The target is the ParE1/3/4 toxin from Falsiroseomonas, or possibly one domain of it.

Target sequence: MLRLRFFPAAIADLVDTRAYVADHRPASAGPLVDRLIDRVRLLADHPDAGERLPRLGPGVRRLTEAPYVILYRTTAEEVQVLRILHGARRITRRALPPG

The binder is a 121-residue nanobody, numbered sequentially along its chain rather than by an antibody scheme.

Starting sequence: QVQLVESGGGLVQAGDSLRLSCAASGLTLGALFMGWFRQAPGREREFVASIDVDRGETYGTDSVKGRFAISRDNAKNTMYLQMNSLKPEDTAVYYCAALGYPGGGTLSLYWGQGTQVTVSS

Co-folded model of the target and the binder:
Amino acid sequence: MLRLRFFPAAIADLVDTRAYVADHRPASAGPLVDRLIDRVRLLADHPDAGERLPRLGPGVRRLTEAPYVILYRTTAEEVQVLRILHGARRITRRALPPG
Amino acid sequence: QVQLVESGGGLVQAGDSLRLSCAASGLTLGALFMGWFRQAPGREREFVASIDVDRGETYGTDSVKGRFAISRDNAKNTMYLQMNSLKPEDTAVYYCAALGYPGGGTLSLYWGQGTQVTVSS
Repeated sequence: MLRLRFFPAAIADLVDTRAYVADHRPASAGPLVDRLIDRVRLLADHPDAGERLPRLGPGVRRLTEAPYVILYRTTAEEVQVLRILHGARRITRRALPPG
Repeated sequence: QVQLVESGGGLVQAGDSLRLSCAASGLTLGALFMGWFRQAPGREREFVASIDVDRGETYGTDSVKGRFAISRDNAKNTMYLQMNSLKPEDTAVYYCAALGYPGGGTLSLYWGQGTQVTVSS
């Protein structure tokens, strides 16, 4: 089981997602964020579950929890959660935190 | 139950310093993430600074580097944001956030109610 590391950009994504959903469907905001976090937690046991995205960098993968996409990178020591984005957004190298 | 409470906000003049506190209860220091965000009226929420408790590393956004410092006091289960050389552009509601396991429970995100910081010229 690898260690999880949440990059600040991914936390910002979760906070923004919670705020957005709370404005539209207040009762759904907590459960949605919890579901995204639970999906990420499973990556500690299953780091290869996501689709490889080599164009974005070595070890970069995506895992879908519709309508959201979890971008992460695996190393020998940890699963690095890079971003958590709504699936309609374009994903480019600029979306990734430096690293 | 987990609670994050921000304090220390207020009205200050440009160039002043201010120290924000985020007191955690029900969540032991050792969270996967602890940090500060801010939001000014009509603007998007912005990451300010964070601390990675497992690695002992701190991070800050470019606009606050050299002026703001994040720290924690394990004995008080409290995180701090020291804000020096404040500018009117720093005016915002400041929120602390934490991601961790409360009492060995499920990994969850916690978010405070915010504290207002107003910097006048």

The site takes in the target's strand from Arg3 to Phe6, strand residue Glu78, the loop at Phe7, and helical stretches from Pro8 to Asp16 and Asp34 to Arg41. Every structure and change in binding described here is computed, and none is measured. Each variant is made from the best design so far, initially the starting sequence, and compared with it.

Problem. Suppose F33L, D52S and R55K were introduced into the binder. What would happen to its binding?

Solution. It would probably weaken greatly, so the starting design stays. In CDR1, Phe33 packs on target Pro8 and Ile11. In CDR2, Asp52 forms a salt bridge with target Arg5, and Arg55 with target Glu78. Serine gives up a charge and leucine an aromatic ring, but the variant cannot be placed reliably, leaving the cause open.

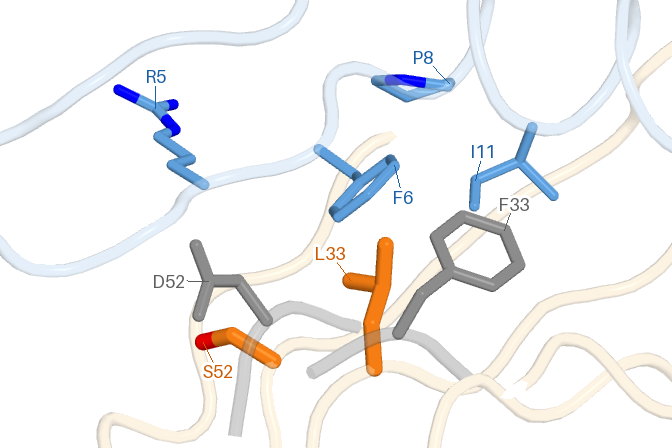
F33L and D52S laid onto the earlier design's pose, with old side chains gray, new ones orange, and target Arg5, Phe6, Pro8 and Ile11 blue. The close-ups each come from a single predicted structure, whose polar contacts are dashed; the description keeps to bonds found in a majority of the models.

Problem. Would you expect F33W, Y59H and L107V to loosen this binder's hold on the target?

Solution. Yes, the predicted hold loosens sharply, and they are dropped. Besides enlarging Phe33, they shorten CDR2's Tyr59, which hydrogen-bonds to target Arg5, and CDR3's Leu107, which rests on target Ile37. Any could spoil the fit; the modelled complex is too uncertain to say which.

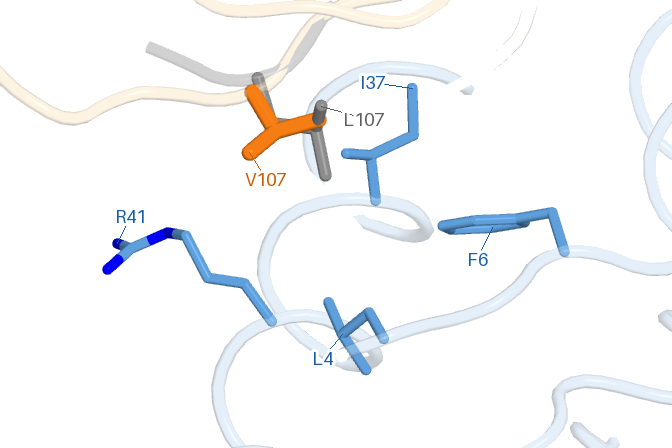
L107V with target Leu4, Phe6, Ile37 and Arg41.

Problem. Hypothetically, would L32I, G105T and S108R make this binder worse at binding the target or better?

Solution. Better, by prediction, and all are carried forward. In CDR3, Ser108 only grazes the target, whereas the long, positive Arg108 forms salt bridges with target Asp34 and Asp38. This is the likeliest source of the gain, though it is not tested alone. Thr105 just reaches target Arg41, and CDR1's Ile32 touches target Phe6 more lightly than leucine does.

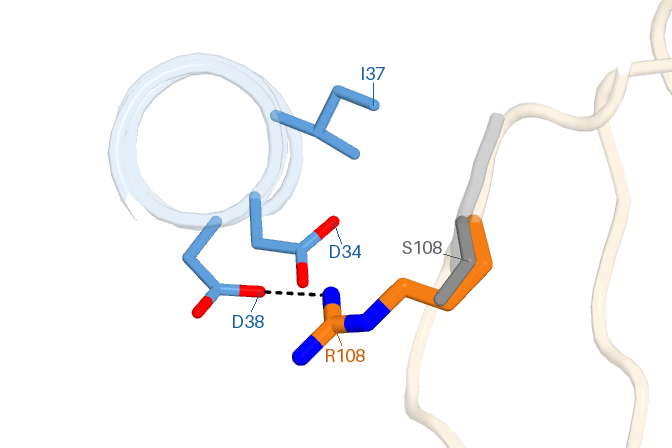
S108R with target Asp34, Ile37 and Asp38.

Problem. Assess whether the I32F, L99V, L107M variant is likely to gain or lose affinity for the target.

Solution. Likely neither, and it is not kept. Phe32 packs on target Leu4 and Phe6, and flexible Met107 extends its contacts to target Leu4 and Arg41. In CDR3, the shorter Val99 keeps target Phe6 but loses Ile11. Gains and losses may cancel.

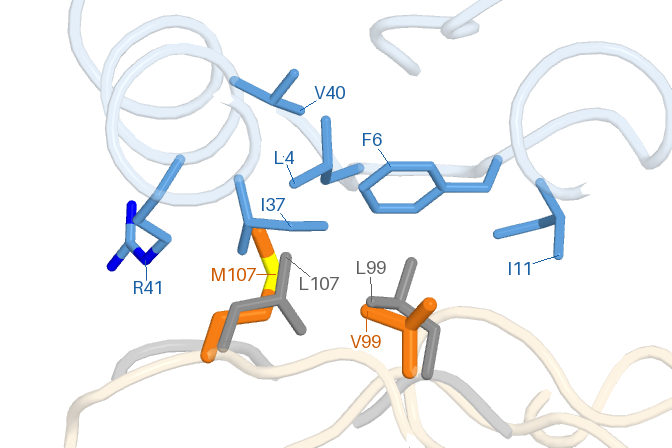
L107M and L99V with target Leu4, Phe6, Ile11, Ile37 and Arg41.

Problem. Suppose T105Y and L109Y were introduced. What would happen to binding?

Solution. It would probably weaken, so neither is kept. Tyr105 reaches target Met1 and makes a backbone hydrogen bond with target Arg41. CDR3 position 109 moves from target Leu14 to Val33 and Ile37, while the binder's Arg45 ends up near the like-charged target Arg18. The bulky rings may shift the fit unfavorably despite their new contacts.

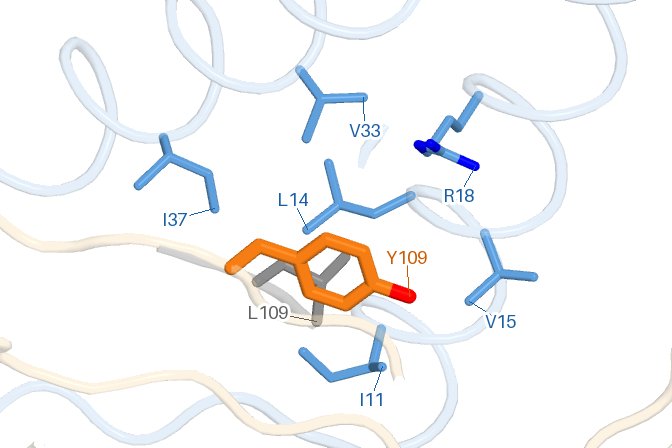
L109Y with target Leu14, Val33 and Ile37.

Problem. Would you expect D54N, G104P and T105N to loosen the binder's hold?

Solution. No, they are predicted to tighten it, and this becomes the best design so far. Where threonine only brushes target Arg41, Asn105 hydrogen-bonds to it through both side chain and backbone. Pro104 makes no lasting contact but might stiffen CDR3, and CDR2 position 54 remains peripheral, trading light contact with target Arg3 for Leu4. Their separate contributions are unknown.

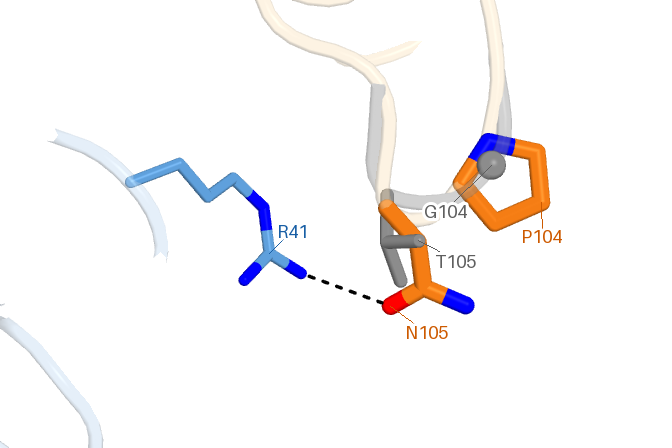
T105N and G104P with target Arg41.

Problem. Hypothetically, would S50E, L99Q and R108L make binding worse or better?

Solution. Much worse, by prediction, and they are discarded. No dependable complex emerges, but the chemistry suggests a mismatch. Glutamate brings charge to a CDR2 position beside target Pro8, and polar glutamine replaces a leucine lying against target Phe6, Ile11 and Ile37. Leu108 cannot form arginine's salt bridges.

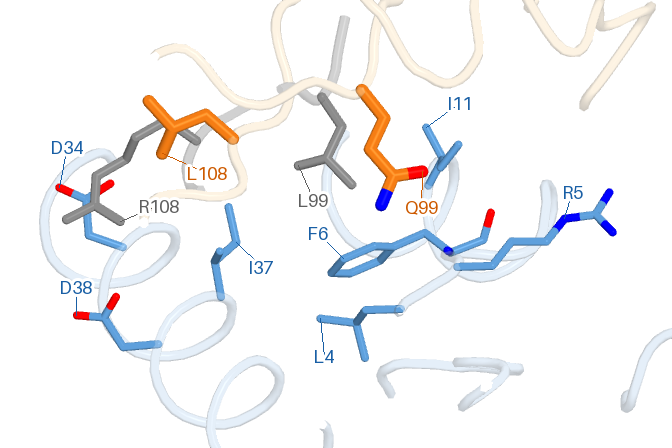
L99Q and R108L with target Phe6, Ile11, Asp34, Ile37 and Asp38.

Problem. Assess whether the L107I, L109M variant is likely to gain or lose affinity.

Solution. Affinity probably holds, and the best design so far is unchanged. Ile107 keeps target Ile37 and trades Phe6 for Arg41. Met109 packs on target Ile11, which leucine only skims. Both remain hydrophobic and similar in size, which may explain the tolerance.

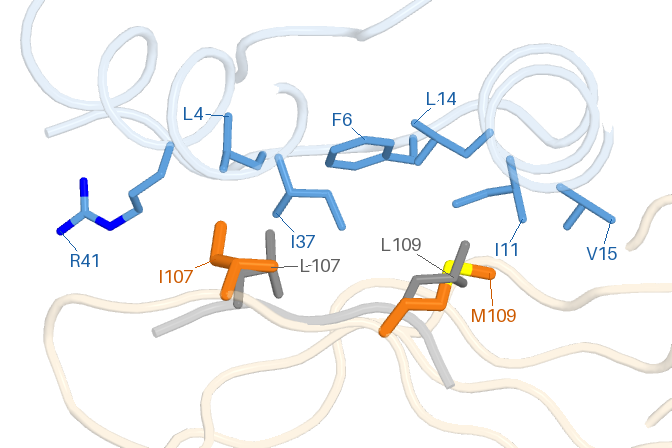
L107I and L109M with target Phe6, Ile11, Ile37 and Arg41.

Problem. Suppose Y101Q, L107W and R108L were introduced. What would happen to binding?

Solution. It would likely weaken severely, and none is retained. CDR3's Tyr101 has only a glancing contact with target Arg41 to lose. Tryptophan may crowd the space by target Phe6 and Ile37, and Leu108 removes the charge facing the target's aspartates. Without a trustworthy structure, these remain guesses.

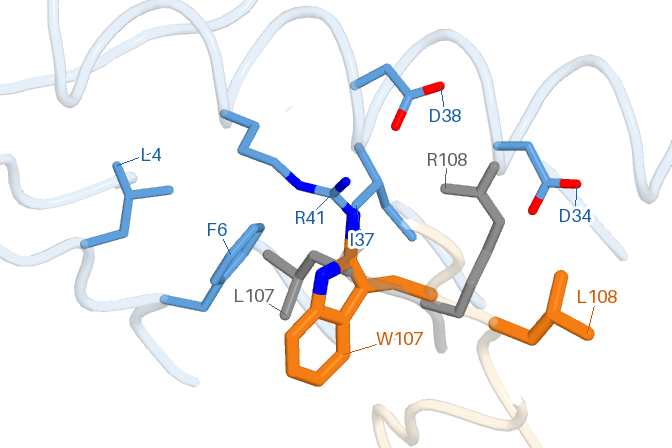
L107W and R108L with target Phe6, Asp34, Ile37 and Asp38.

Problem. Would you expect F33I, L107S and R108K to loosen the binder's hold?

Solution. Yes, the modelled hold is far looser, and the variant is set aside. Its position on the target is unresolved. Lysine preserves the charge at 108, but Ile33 lacks the ring that meets target Pro8 and Ile11, and Ser107 offers little to a hydrophobic surface. Whether lysine alone could replace arginine is therefore unanswered.

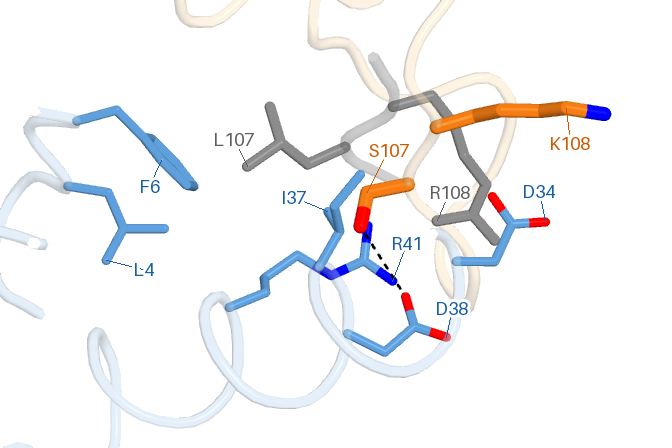
L107S and R108K with target Phe6, Asp34, Ile37 and Asp38.

Problem. Hypothetically, would R55S and G103T make binding worse or better?

Solution. Better, by prediction, and both are carried forward. Arg55 pairs with target Glu78 but also presses against the positive target Arg5. Serine gives up the salt bridge and hydrogen-bonds to that arginine instead, plausibly relieving repulsion. The binder's Asn54 now packs on target Arg3, and Tyr59 on target Phe7. Thr103 has no steady contact, though it could affect the shape of CDR3.

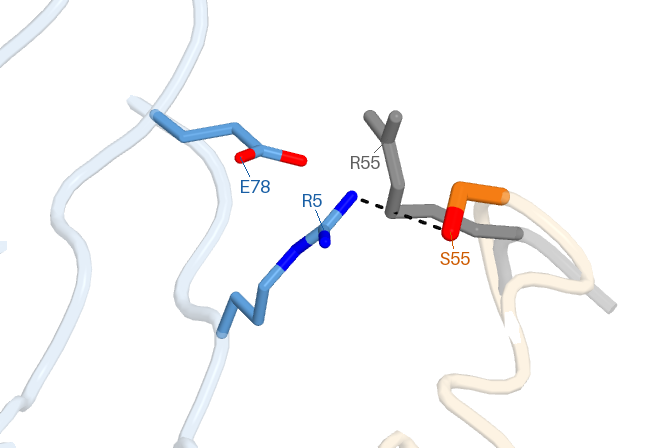
R55S with target Arg5 and Glu78.

Problem. Assess whether the S55I, G100A, R108S variant is likely to gain or lose affinity.

Solution. It is likely to lose a great deal, and is not kept. Ile55 cannot supply serine's hydrogen bond to target Arg5, and Ser108 loses the salt bridges to target Asp34 and Asp38. Both polar anchors may matter. CDR3 position 100 makes no consistent contact as either glycine or alanine.

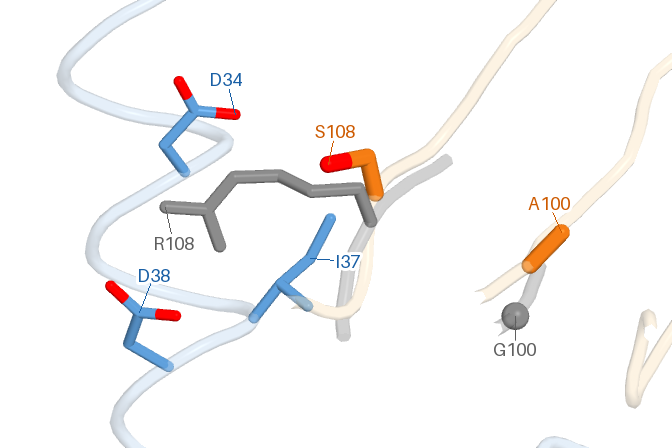
R108S and G100A with target Asp34, Ile37 and Asp38.

Problem. Suppose I32F, Y59R and L99F were introduced. What would happen to binding?

Solution. It would probably weaken drastically, so they are dropped. No reliable arrangement is found. Phe32, beside target Leu4, has already appeared in a neutral variant, so suspicion falls on the others. Arginine puts positive charge where Tyr59 bonds to target Arg5, and Phe99 may be too bulky against target Phe6 and Ile37.

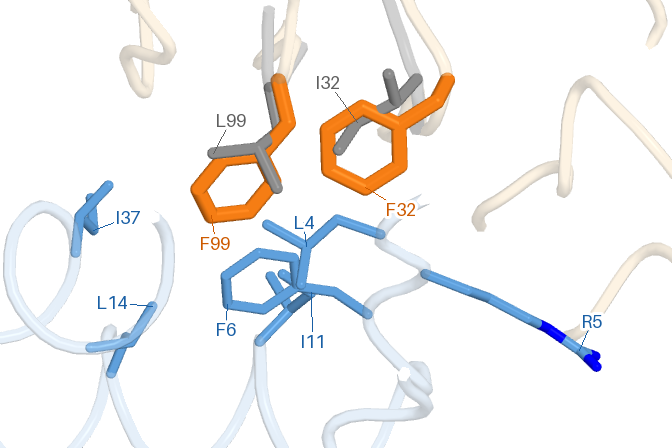
L99F and I32F with target Leu4, Phe6, Ile11 and Ile37.

Problem. Would you expect F33D, E57Q and Y59L to loosen the binder's hold?

Solution. Yes, a large loosening is predicted, and none is adopted. Asp33 loses the packing on target Ile11. In CDR2, neutral Gln57 loses glutamate's salt bridge to target Arg5. Leu59 still meets target Pro8 but loses Phe7 and the hydrogen bond to Arg5. The polar and hydrophobic losses probably add up.

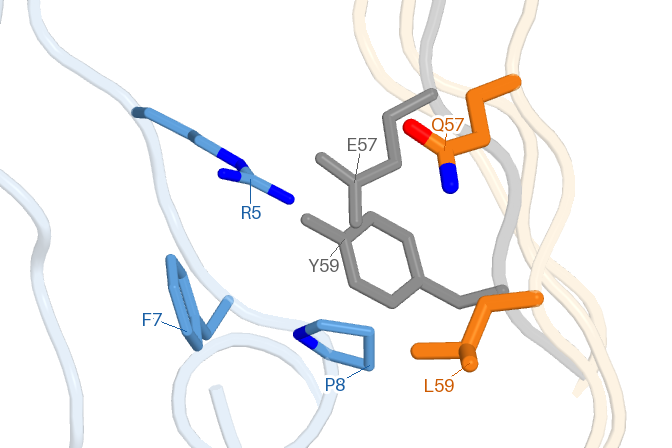
Y59L and E57Q with target Arg5, Phe7 and Pro8.

Problem. Hypothetically, would D52N and L107G make binding worse or better?

Solution. Worse, by prediction, so the best design so far stands. Asn52 loses its salt bridge to target Arg5, and the binder's Glu57 loses its own too. Gly107 makes a backbone hydrogen bond with target Asp38 but has no side chain to cover Phe6, Ile37 and Arg41. New contacts from the binder's Tyr101 apparently do not make up the difference.

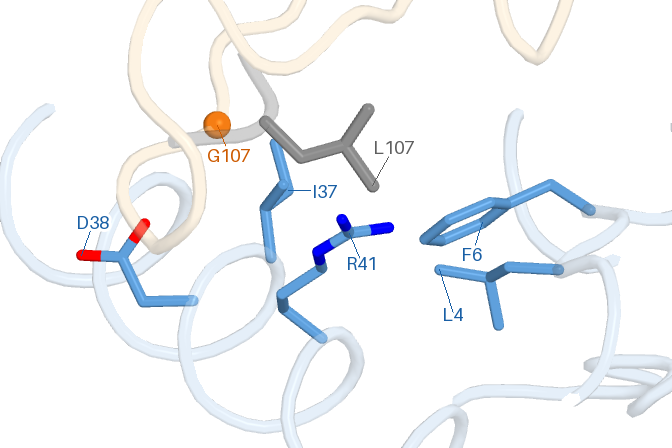
L107G with target Phe6, Ile37, Asp38 and Arg41.

Problem. Assess whether the F33H, S50T, Y101V variant is likely to gain or lose affinity.

Solution. It is likely to lose affinity, and is left behind. His33 keeps target Ile11, adds packing on Arg5 and Phe6, and hydrogen-bonds to the Phe6 backbone. Thr50, like serine, scarcely touches the target. Val101 loses tyrosine's packing on target Arg41, which may contribute, but the contacts do not clearly explain the decline.

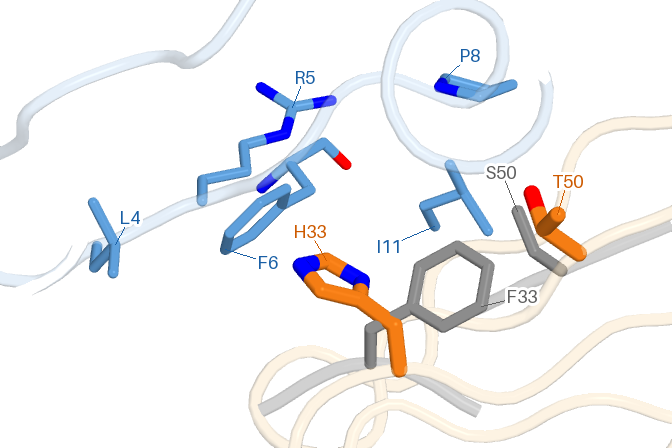
F33H and S50T with target Arg5, Phe6, Pro8 and Ile11.

Problem. Suppose S55R, Y59R and Y101N were introduced. What would happen to binding?

Solution. It would probably weaken greatly, and they are not kept. Arg55 regains the salt bridge to target Glu78, but positions 55 and 59 both lose their hydrogen bonds to target Arg5. Arg59 sits close to that positive residue and probably repels it. Asn101 also loses contact with target Arg41.

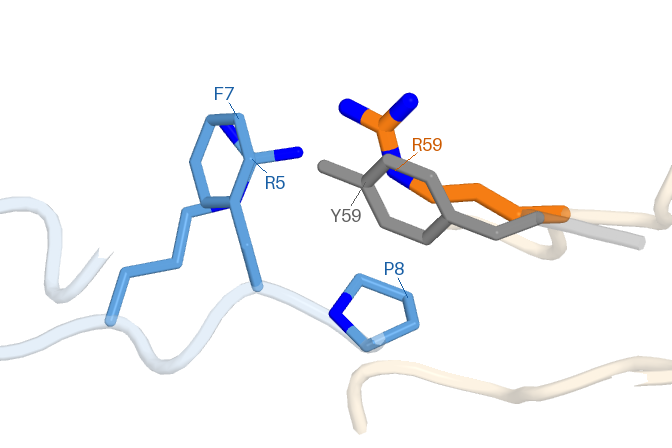
Y59R with target Arg5, Phe7 and Pro8.

Problem. Would you expect S50D and N105V to loosen the binder's hold?

Solution. Yes, it is expected to loosen considerably, and both are discarded. Val105 keeps a backbone hydrogen bond with target Arg41 but lacks asparagine's bonding side chain. Asp50 only grazes target Pro8, and may carry a charge into the interface without a partner. Neither effect is isolated.

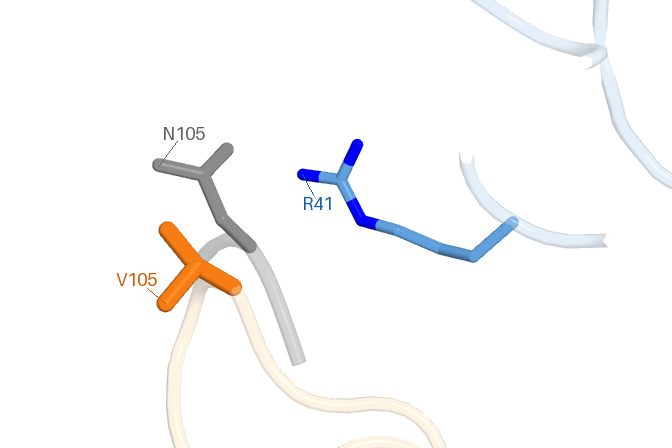
N105V with target Arg41.

Problem. Hypothetically, would L99I, L107V and R108Y make binding worse or better?

Solution. Far worse, by prediction, and they are dropped. Ile99 trades target Ile37 for Ile11, and Val107 loses target Phe6. Comparable shifts occur in the neutral variants, so the likelier cause is Tyr108, which gives up the salt bridges to target Asp34 and Asp38.

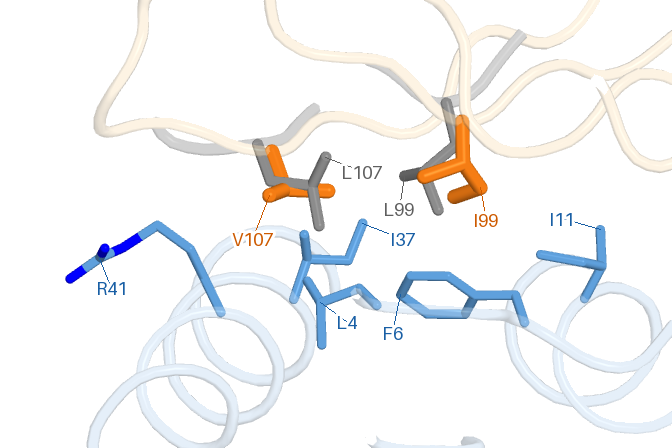
L107V and L99I with target Phe6, Ile11, Ile37 and Arg41.

The best design overall carries L32I, D54N, R55S, G103T, G104P, G105N and S108R. It is predicted to bind far better than the starting nanobody, and its interface is modelled with confidence.

Final sequence: QVQLVESGGGLVQAGDSLRLSCAASGLTLGAIFMGWFRQAPGREREFVASIDVNSGETYGTDSVKGRFAISRDNAKNTMYLQMNSLKPEDTAVYYCAALGYPTPNTLRLYWGQGTQVTVSS

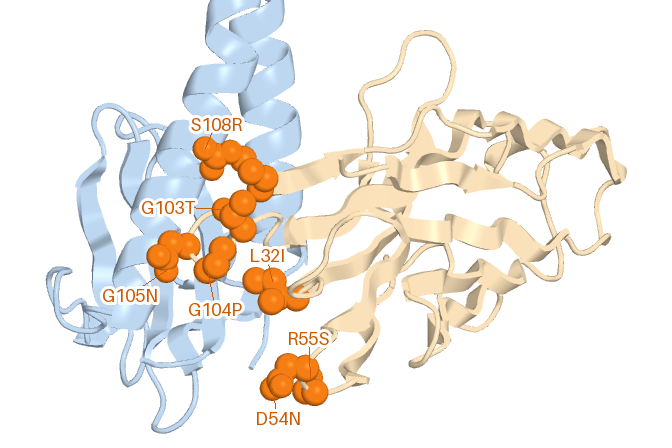
The final complex, with the target pale blue, the binder pale orange, and side chains that differ from the start as orange spheres.

Because substitutions come in groups, the preferences at single positions are inferences. Around target Arg5, the predictions favor acidic and hydroxyl-bearing partners: the binder's Asp52, Glu57, Ser55 and Tyr59. Target Asp34 and Asp38 suit a long positive side chain, the binder's Arg108, and every variant replacing it fares far worse. Target Arg41 suits a compact hydrogen-bonding partner such as Asn105, with Tyr101 packed alongside.

For the hydrophobic surface at target Phe6, Ile11 and Ile37, the predictions favor Phe33 and medium-sized aliphatic side chains at binder positions 99 and 107. Leucine serves at both, and methionine or isoleucine appears tolerable at 107. The framework's Phe37, Phe47 and Trp111, never varied, cover the target helix from Pro8 to Val15.

The predictions argue against positive charge beside target Arg5, acids at binder position 50, and polar, tiny or very bulky replacements at 99 and 107. They also show that new contacts alone do not ensure better predicted binding.